# Shaping a minibinder for a bacterial hydroxylase domain

This site on a bacterial aspartyl/asparaginyl/proline hydroxylase domain-containing protein posed a problem of mixed chemistry. Its strands and loops placed greasy side chains beside polar and charged ones, and covering a polar group costs energy unless something replaces the water it loses.

Target sequence: MNKFFYELPLDSYYEPKLMKIIHSKKTDWIKYFNFDATLVFPDILTRDPFYNWLFRNHPFKAGILRLPPHTIYNWHKDSNRGVCVNYLINHNSNNDHCFFRDKQEVAHTITELYYTPGTRFLFNNQEEHMVINLDTTRYLLTVEFIEDKNKLTYRQLLDEIKEEYEPIQKG

Starting minibinder, 78 residues: MAKIKRIYLGEVKKDGSTTLDIELEEGIKIKINEKGDKSKIFLSKDEKEIKKFNVKDDKEMAKVFKEVIKEAEELLKQ

Structure prediction before any mutation:
């Protein structure tokens, strides 16, 4: 198990309201240096059992990050978030790539996170990561917990999720 | 449009520099070499260097990368 990300053991996720948001001309996209973003109210998400549980335990804001074709969001760590939950909305082509690295480890390796349709990932925002997007516009649903990196870490939330969603099976 | 066939994960060298190798169709490759705050991007075709791009910082990286992809697409048309 790596320290960068974890594929959540959940049923495939689909929320048609997200598709409406990304295709609507009324959607308000805020431009940042490396991406665009729009707000998603948590109530759109909390009808899903996992997002409902997540919100009750760690309230969050949610948003969709938009990355145009032929772009790179170079190596960085998030300034505020310790951990998030990510879901790639638009069934991307095979030409978007998300990488992690830890330059302080002896075997300085690069690890790729492979998004697949319907999958959700716990994502360590405090490890260095980057995105390369080539073919199509990339839409990523993500969360920002009210608890920042100093109050909620990847390891903490991973342990909580495993306890809730990977308990000892009933025999 | 440029199509990635393969991305080779690069290595981190002892001097702190890193590489990321991107293989496209038709023998076109993009190598991103990062050292400190600066990066160099090498565009090659069939193992011959076509163009080198210097990148001074993150702000420039996004802009230069688009130029690299545009040059790669032009090579694919030849």
């Amino acid at each position: 198990m790596n320290k960068f990300f974890y594929e959540l053991p959940l049923d495939s996720y689909y929320e048609p309201k997200l598709m409406k948001i990304i295709h609507s001309k009324k959607t308000d996209w805020i431009k940042y240096f490396n991406f665009d973003a729009t707000l998603v109210f948590p109530d759109i998400l909390t009808r899903d059992p996992f997002y409902n549980w997540l919100f009750r335990n760690h309230p969050f804001k949610a948003g969709i990050l938009r990355l145009p074709p032929h772009t790179i969001y170079n190596w960085h760590k998030d300034s505020n978030r310790g951990v998030c939950v990510n879901y790639l909305i638009n069934h991307n082509s095979n030409n978007d790539h998300c990488f992690f690295r830890d330059k302080q480890e002896v075997a300085h390796t690069i690890t790729e996170l492979y998004y697949t349709p319907g999958t959700r990932f716990l994502f360590n925002n405090q490890e260095e990561h980057m995105v390369i997007n080539l073919d199509t516009t990339r839409y990523l649903l993500t969360v920002e917990f009210i608890e920042d990196k100093n109050k909620l870490t990847y390891r903490q939330l991973l342990d909580e999720i495993k306890e809730e969603y990977e308990p000892i099976q009933k025999g | 449009m440029a199509k990635i066939k393969r991305i080779y994960l690069g290595e981190v060298k002892k001097d702190g520099s890193t590489t990321l190798d991107i293989e496209l169709e038709e023998g076109i490759k993009i190598k991103i070499n990062e050292k400190g705050d600066k990066s160099k991007i090498f565009l090659s075709k069939d193992e011959k260097e076509i163009k080198k791009f210097n990148v001074k910082d993150d702000k420039e990286m996004a802009k230069v990368f688009k130029e690299v992809i545009k040059e790669a697409e032009e090579l694919l048309k030849q």

All structures and outcomes here were model predictions, plausible but never measured. Each variant was made from, and compared with, the baseline, meaning the best design so far. Residues belong to the binder unless marked as the target's.

## 1. D58E+K59R+A62L+F65H

In the helix, D58 hydrogen-bonded to target N74, K59 rested on target F33, and A62 grazed target I72. F65 covered target H70, T71, I72, I132 and L134. This form was predicted to grip the target far less tightly and was dropped. It could not be placed reliably, possibly because histidine was too polar for the patch under F65.

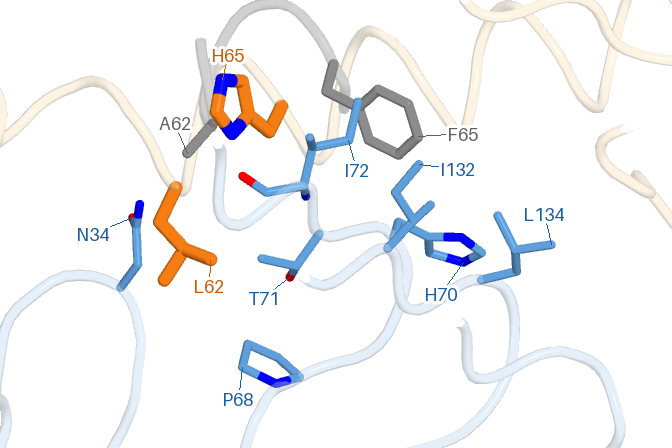
F65H and A62L near target H70, I72 and L134, with old side chains gray, new ones orange and target residues blue. Here and below, any dashes link polar atoms that lie close in one sampled model; only those that persist from model to model count as bonds in the text.

## 2. A2Y+G16W+I22V+M61K

Loop residues A2 and G16 and strand residue I22 brushed target D135, K103 and I132, respectively, while helix residue M61 lay against target I72 and N74. In the model, these mutations badly hurt binding. No dependable binding mode emerged. Bulky loop aromatics or a charge beside target I72 could have been responsible.

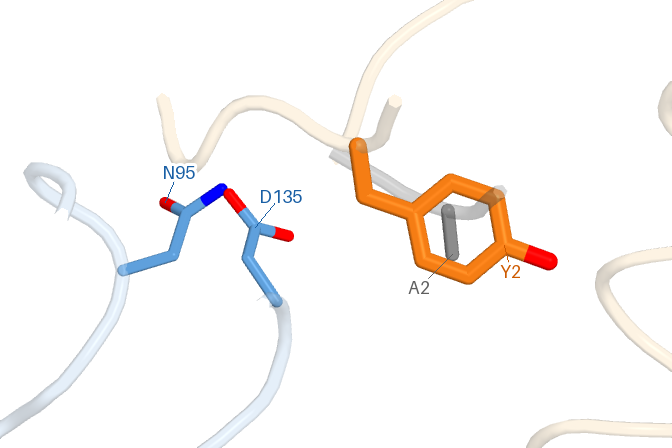
A2Y near target N95 and D135, with the variant overlaid on the baseline's pose.

## 3. A2K+I22V+F65D+E73K

A2, I22 and helix residue E73 lightly touched target D135, I132 and H70, respectively, whereas F65 made broad contact. The resulting complex was likely far looser than the baseline's. Its geometry was uncertain, but pressing aspartate against hydrophobic side chains was a plausible cause.

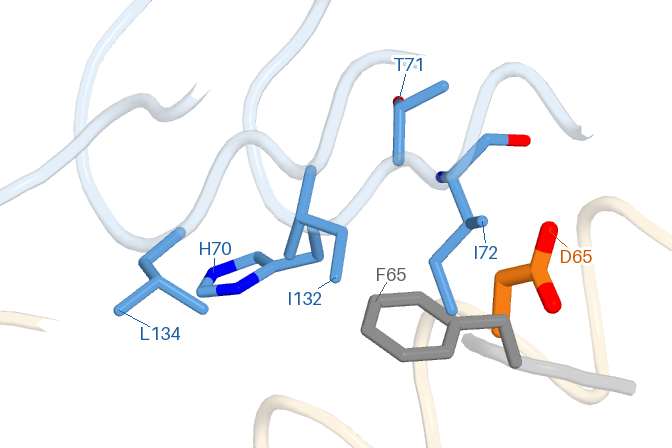
F65D among target H70, T71, I72, I132 and L134.

## 4. I7V+V12Y+E34L+E73Q

On the strands, I7 contacted target H97 and F99, and E34 formed a salt bridge with target R101. Loop residue V12 met target H108, and E73 skimmed target H70. This variant was predicted to bind worse. The binder shifted: L34 traded the salt bridge for packing against target N74 and M130, V7 lost target F99, and Y12 scarcely reached target H108. No single loss could be blamed.

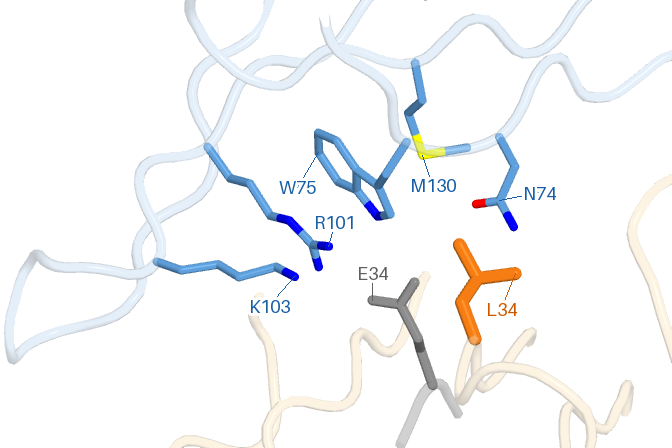
E34L near target N74, W75, R101 and M130.

## 5. I22T+E34D+F65Q

I22 bordered target I132, E34 paired with target R101, and F65 covered the patch around target I72. Computed binding strength shrank sharply. No reliable arrangement was found, again suggesting that position 65 disfavored polar side chains.

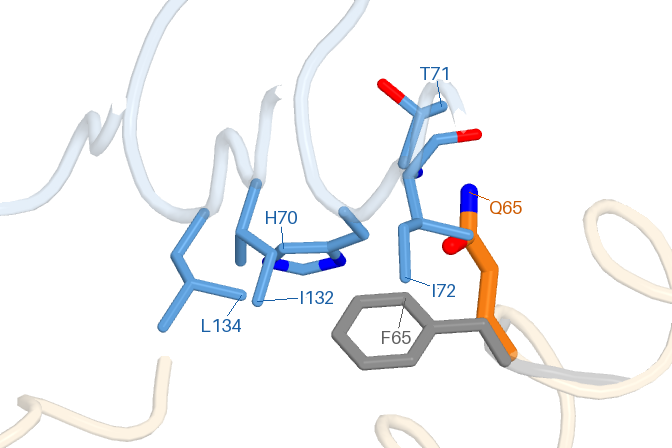
F65Q near target H70, I72 and L134, with the variant overlaid on the baseline's pose.

## 6. I7T+A62Q+K66Q

I7 sat on target H97 and F99, while helix residues A62 and K66 only skirted the target's H70–I72 strand. This form was predicted to grip more tightly and became the baseline. T7 hydrogen-bonded to target H97 and retained target F99. Q62 reached target T71 and hydrogen-bonded to the backbone of target H70 and I72. Satisfying these polar groups probably helped, though neither mutation was tested alone.

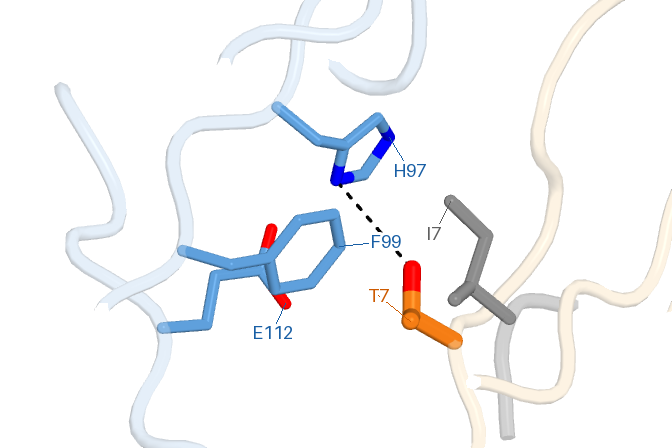
I7T near target H97, F99 and E112.

## 7. G16A+E34R+M61P+Q62E

G16 grazed target K103, E34 paired with target R101, M61 contacted target I72 and N74, and Q62 bonded to the target backbone. The mutations greatly hurt modelled binding, leaving no trustworthy placement. Proline may have distorted the helix, and glutamate, unlike glutamine, cannot normally donate a side-chain hydrogen bond.

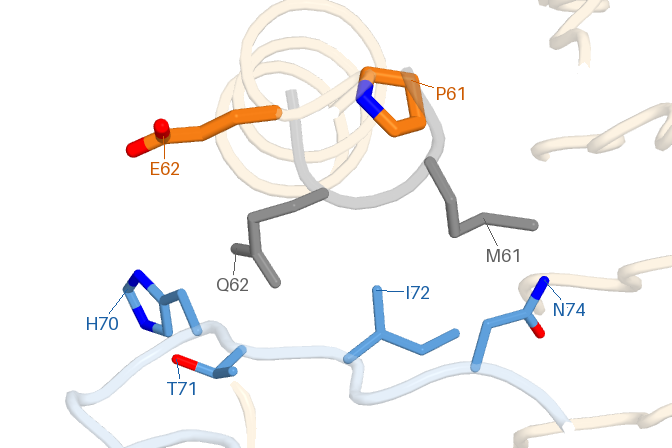
Q62E and M61P near target H70, I72 and N74, with the variant overlaid on the baseline's pose.

## 8. A2V+K14S+I22L+E34R

E34 held the salt bridge, while A2, loop residue K14 and I22 had glancing contacts around target D135, V106 and I132, respectively. The complex was likely about as tight as the baseline's, and the mutations were not kept. R34 lay against target W75 despite the like charge of target R101. That packing and new hydrogen bonds to target N74 and N95 may have offset the lost bridge.

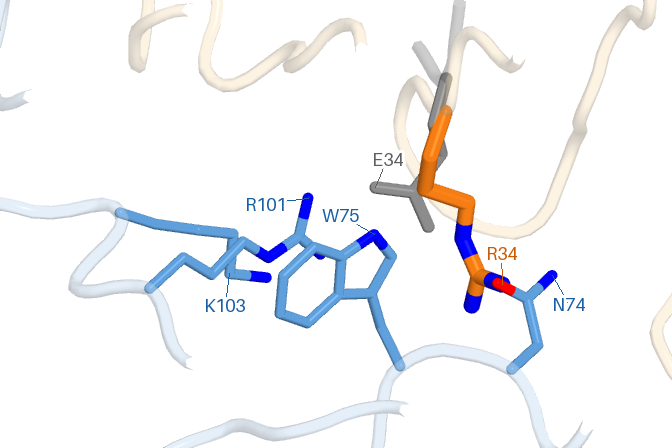
E34R near target N74, W75, R101 and K103.

## 9. M1G+L9A+V12N+M61K

Terminal M1 brushed target D135, and strand residue L9 brushed target I110. V12 contacted target K103 and shared backbone hydrogen bonds with target A107 and H108; M61 rested on target I72 and N74. This variant was predicted to bind far worse. N12 lost its hold, whereas K61 kept its packing and hydrogen-bonded to target N74. The released loop or the cost of partly burying lysine might have explained the drop.

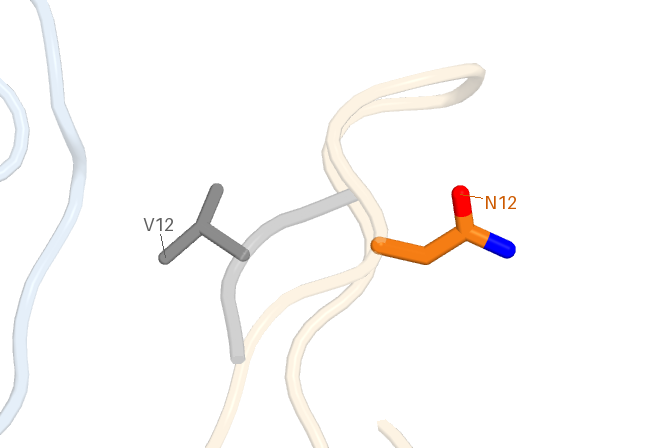
V12N, with the old binder overlaid on the new pose and no target residue near enough to draw.

## 10. I4Q+T7V+G10R+T18G

In the loops, I4 contacted target H97 and L134, and G10 paired with the backbone of target I110. Strand residues T7 and T18 hydrogen-bonded to target H97 and R101, respectively. Expected binding strength shrank. All three positions lost their hydrogen bonds and Q4 lost its packing, which together probably weakened the interface. V7 still met target H97 and F99.

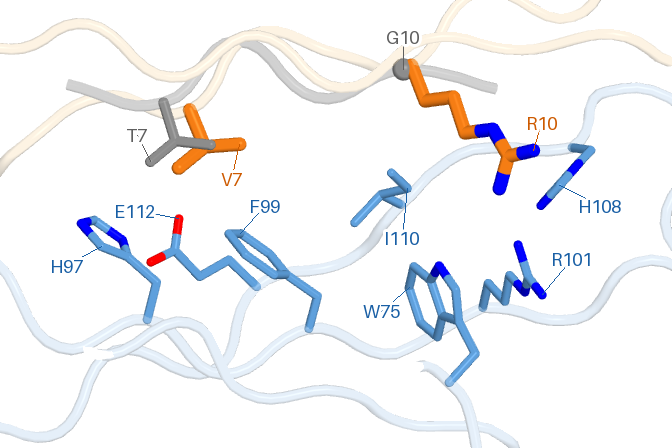
T7V and G10R near target H97, F99, H108 and I110.

## 11. K5G+E11S+L24H+M61V

Strand residues K5 and L24 had no lasting target contact, loop residue E11 skimmed target A107, H108 and I110, and M61 met target I72 and N74. This form was predicted to grip less tightly. V61 kept both partners, so the contacts did not explain the loss; glycine or histidine may have destabilized the binder's strands.

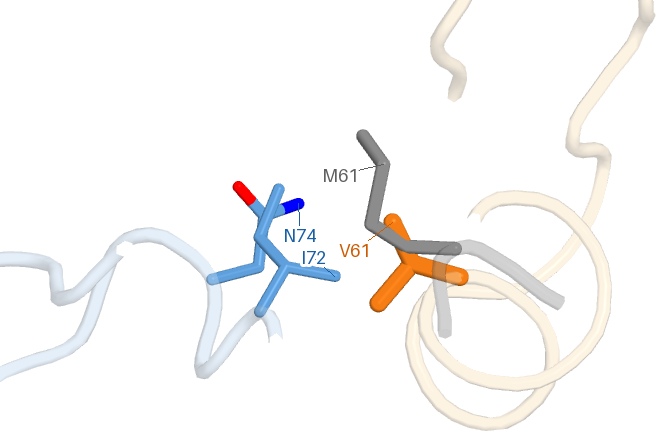
M61V beside target I72 and N74.

## 12. E11Q+I22L+I32T+E34D

E34 paired with target R101. E11 skimmed the region around target H108, I22 grazed target I132, and strand residue I32 grazed target I72 and I132. The mutations neither clearly helped nor hurt predicted binding, and the baseline stood. D34 kept the bridge and added target N74 and W75, while L22 settled against target I132. Q11 and T32 lost their faint contacts, perhaps cancelling the gains.

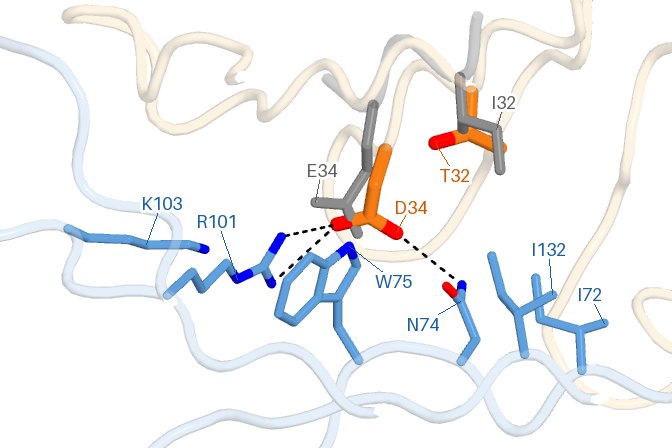
E34D and I32T near target I72, N74, W75, R101 and I132.

## 13. K3R+K5R+E11Q+F65A

Loop residues K3 and E11 were peripheral, K5 lacked a steady partner, and F65 spanned its patch. The complex was likely looser than the baseline's. A65 retained target T71 and I72 but lost target H70, I132 and L134, and Q62 lost its bond to target H70. Alanine probably left the patch underfilled.

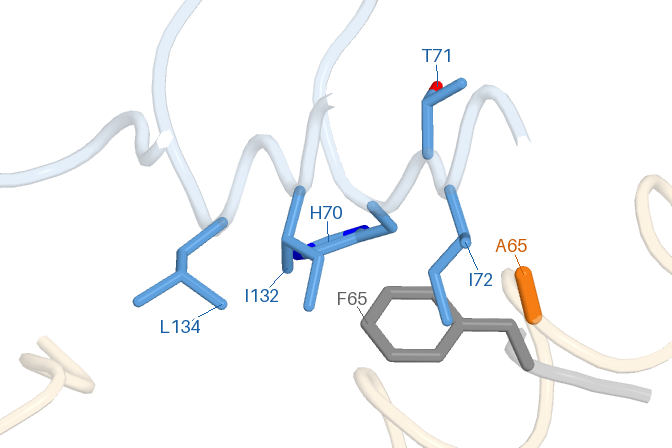
F65A among target H70, T71, I72, I132 and L134.

## 14. L9P+L20I+D37G+K63E

On the strands, L9 just reached target I110, and L20 contacted target F99 and I110. Loop residue D37 and helix residue K63 had no stable target partners. This variant was predicted to bind far better and became the baseline. P9 sat against target F99 and I110, while I20 extended to target W75, M130 and I132. Fuller hydrophobic coverage was the likely reason, although G37 and E63 could have helped indirectly.

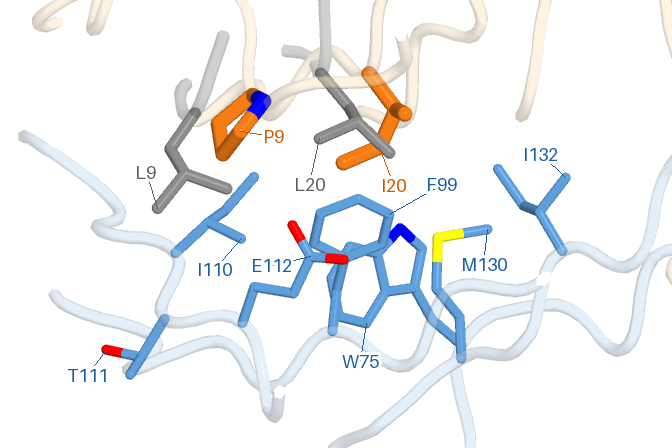
L20I and L9P near target W75, F99, I110, M130 and I132.

## 15. A2L+T7V+S39N+M61L

A2 grazed target D135, and T7 now contacted target H97 and F99 without a hydrogen bond. Strand residue S39 bonded to target N74, and M61 met target I72 and N74. Predicted binding strength grew, and the mutations were kept. All four positions retained their partners, and D58 regained a bond to target N74 lost in variant 14. Valine may have suited a spot where threonine's hydroxyl no longer bonded to the target.

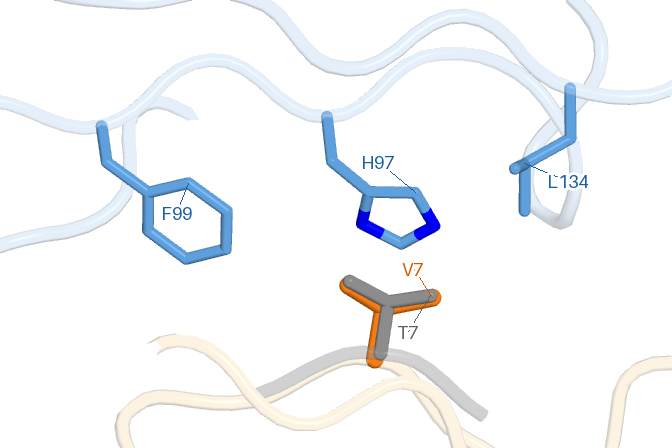
T7V near target H97, F99 and L134.

## The final design

Variant 15 was best overall, with predicted binding far better than at the start. It carried A2L+I7V+L9P+L20I+D37G+S39N+M61L+A62Q+K63E+K66Q.

Final sequence: MLKIKRVYPGEVKKDGSTTIDIELEEGIKIKINEKGGKNKIFLSKDEKEIKKFNVKDDKELQEVFQEVIKEAEELLKQ

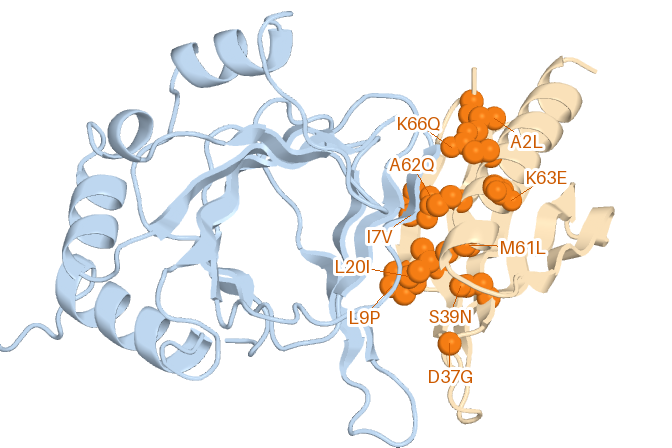
The final complex, with the target pale blue, the binder pale orange and side chains differing from the start as orange spheres.

## What the target wanted

The predictions favored compact hydrophobic strand residues, V7, P9 and I20, over the surface around target F99 and I110. On the helix, they favored leucine at 61 and phenylalanine at 65, beside target I72. Polar partners completed the interface: Q62 and Q66 for the target backbone, N39 and D58 for target N74, and T18 and E34 for target R101, although that salt bridge appeared replaceable.

Because mutations always came in groups, the warnings were tentative. The predictions disfavored polar or small residues at 65, lysine or proline at 61, and changes that loosened the loop at positions 10–12.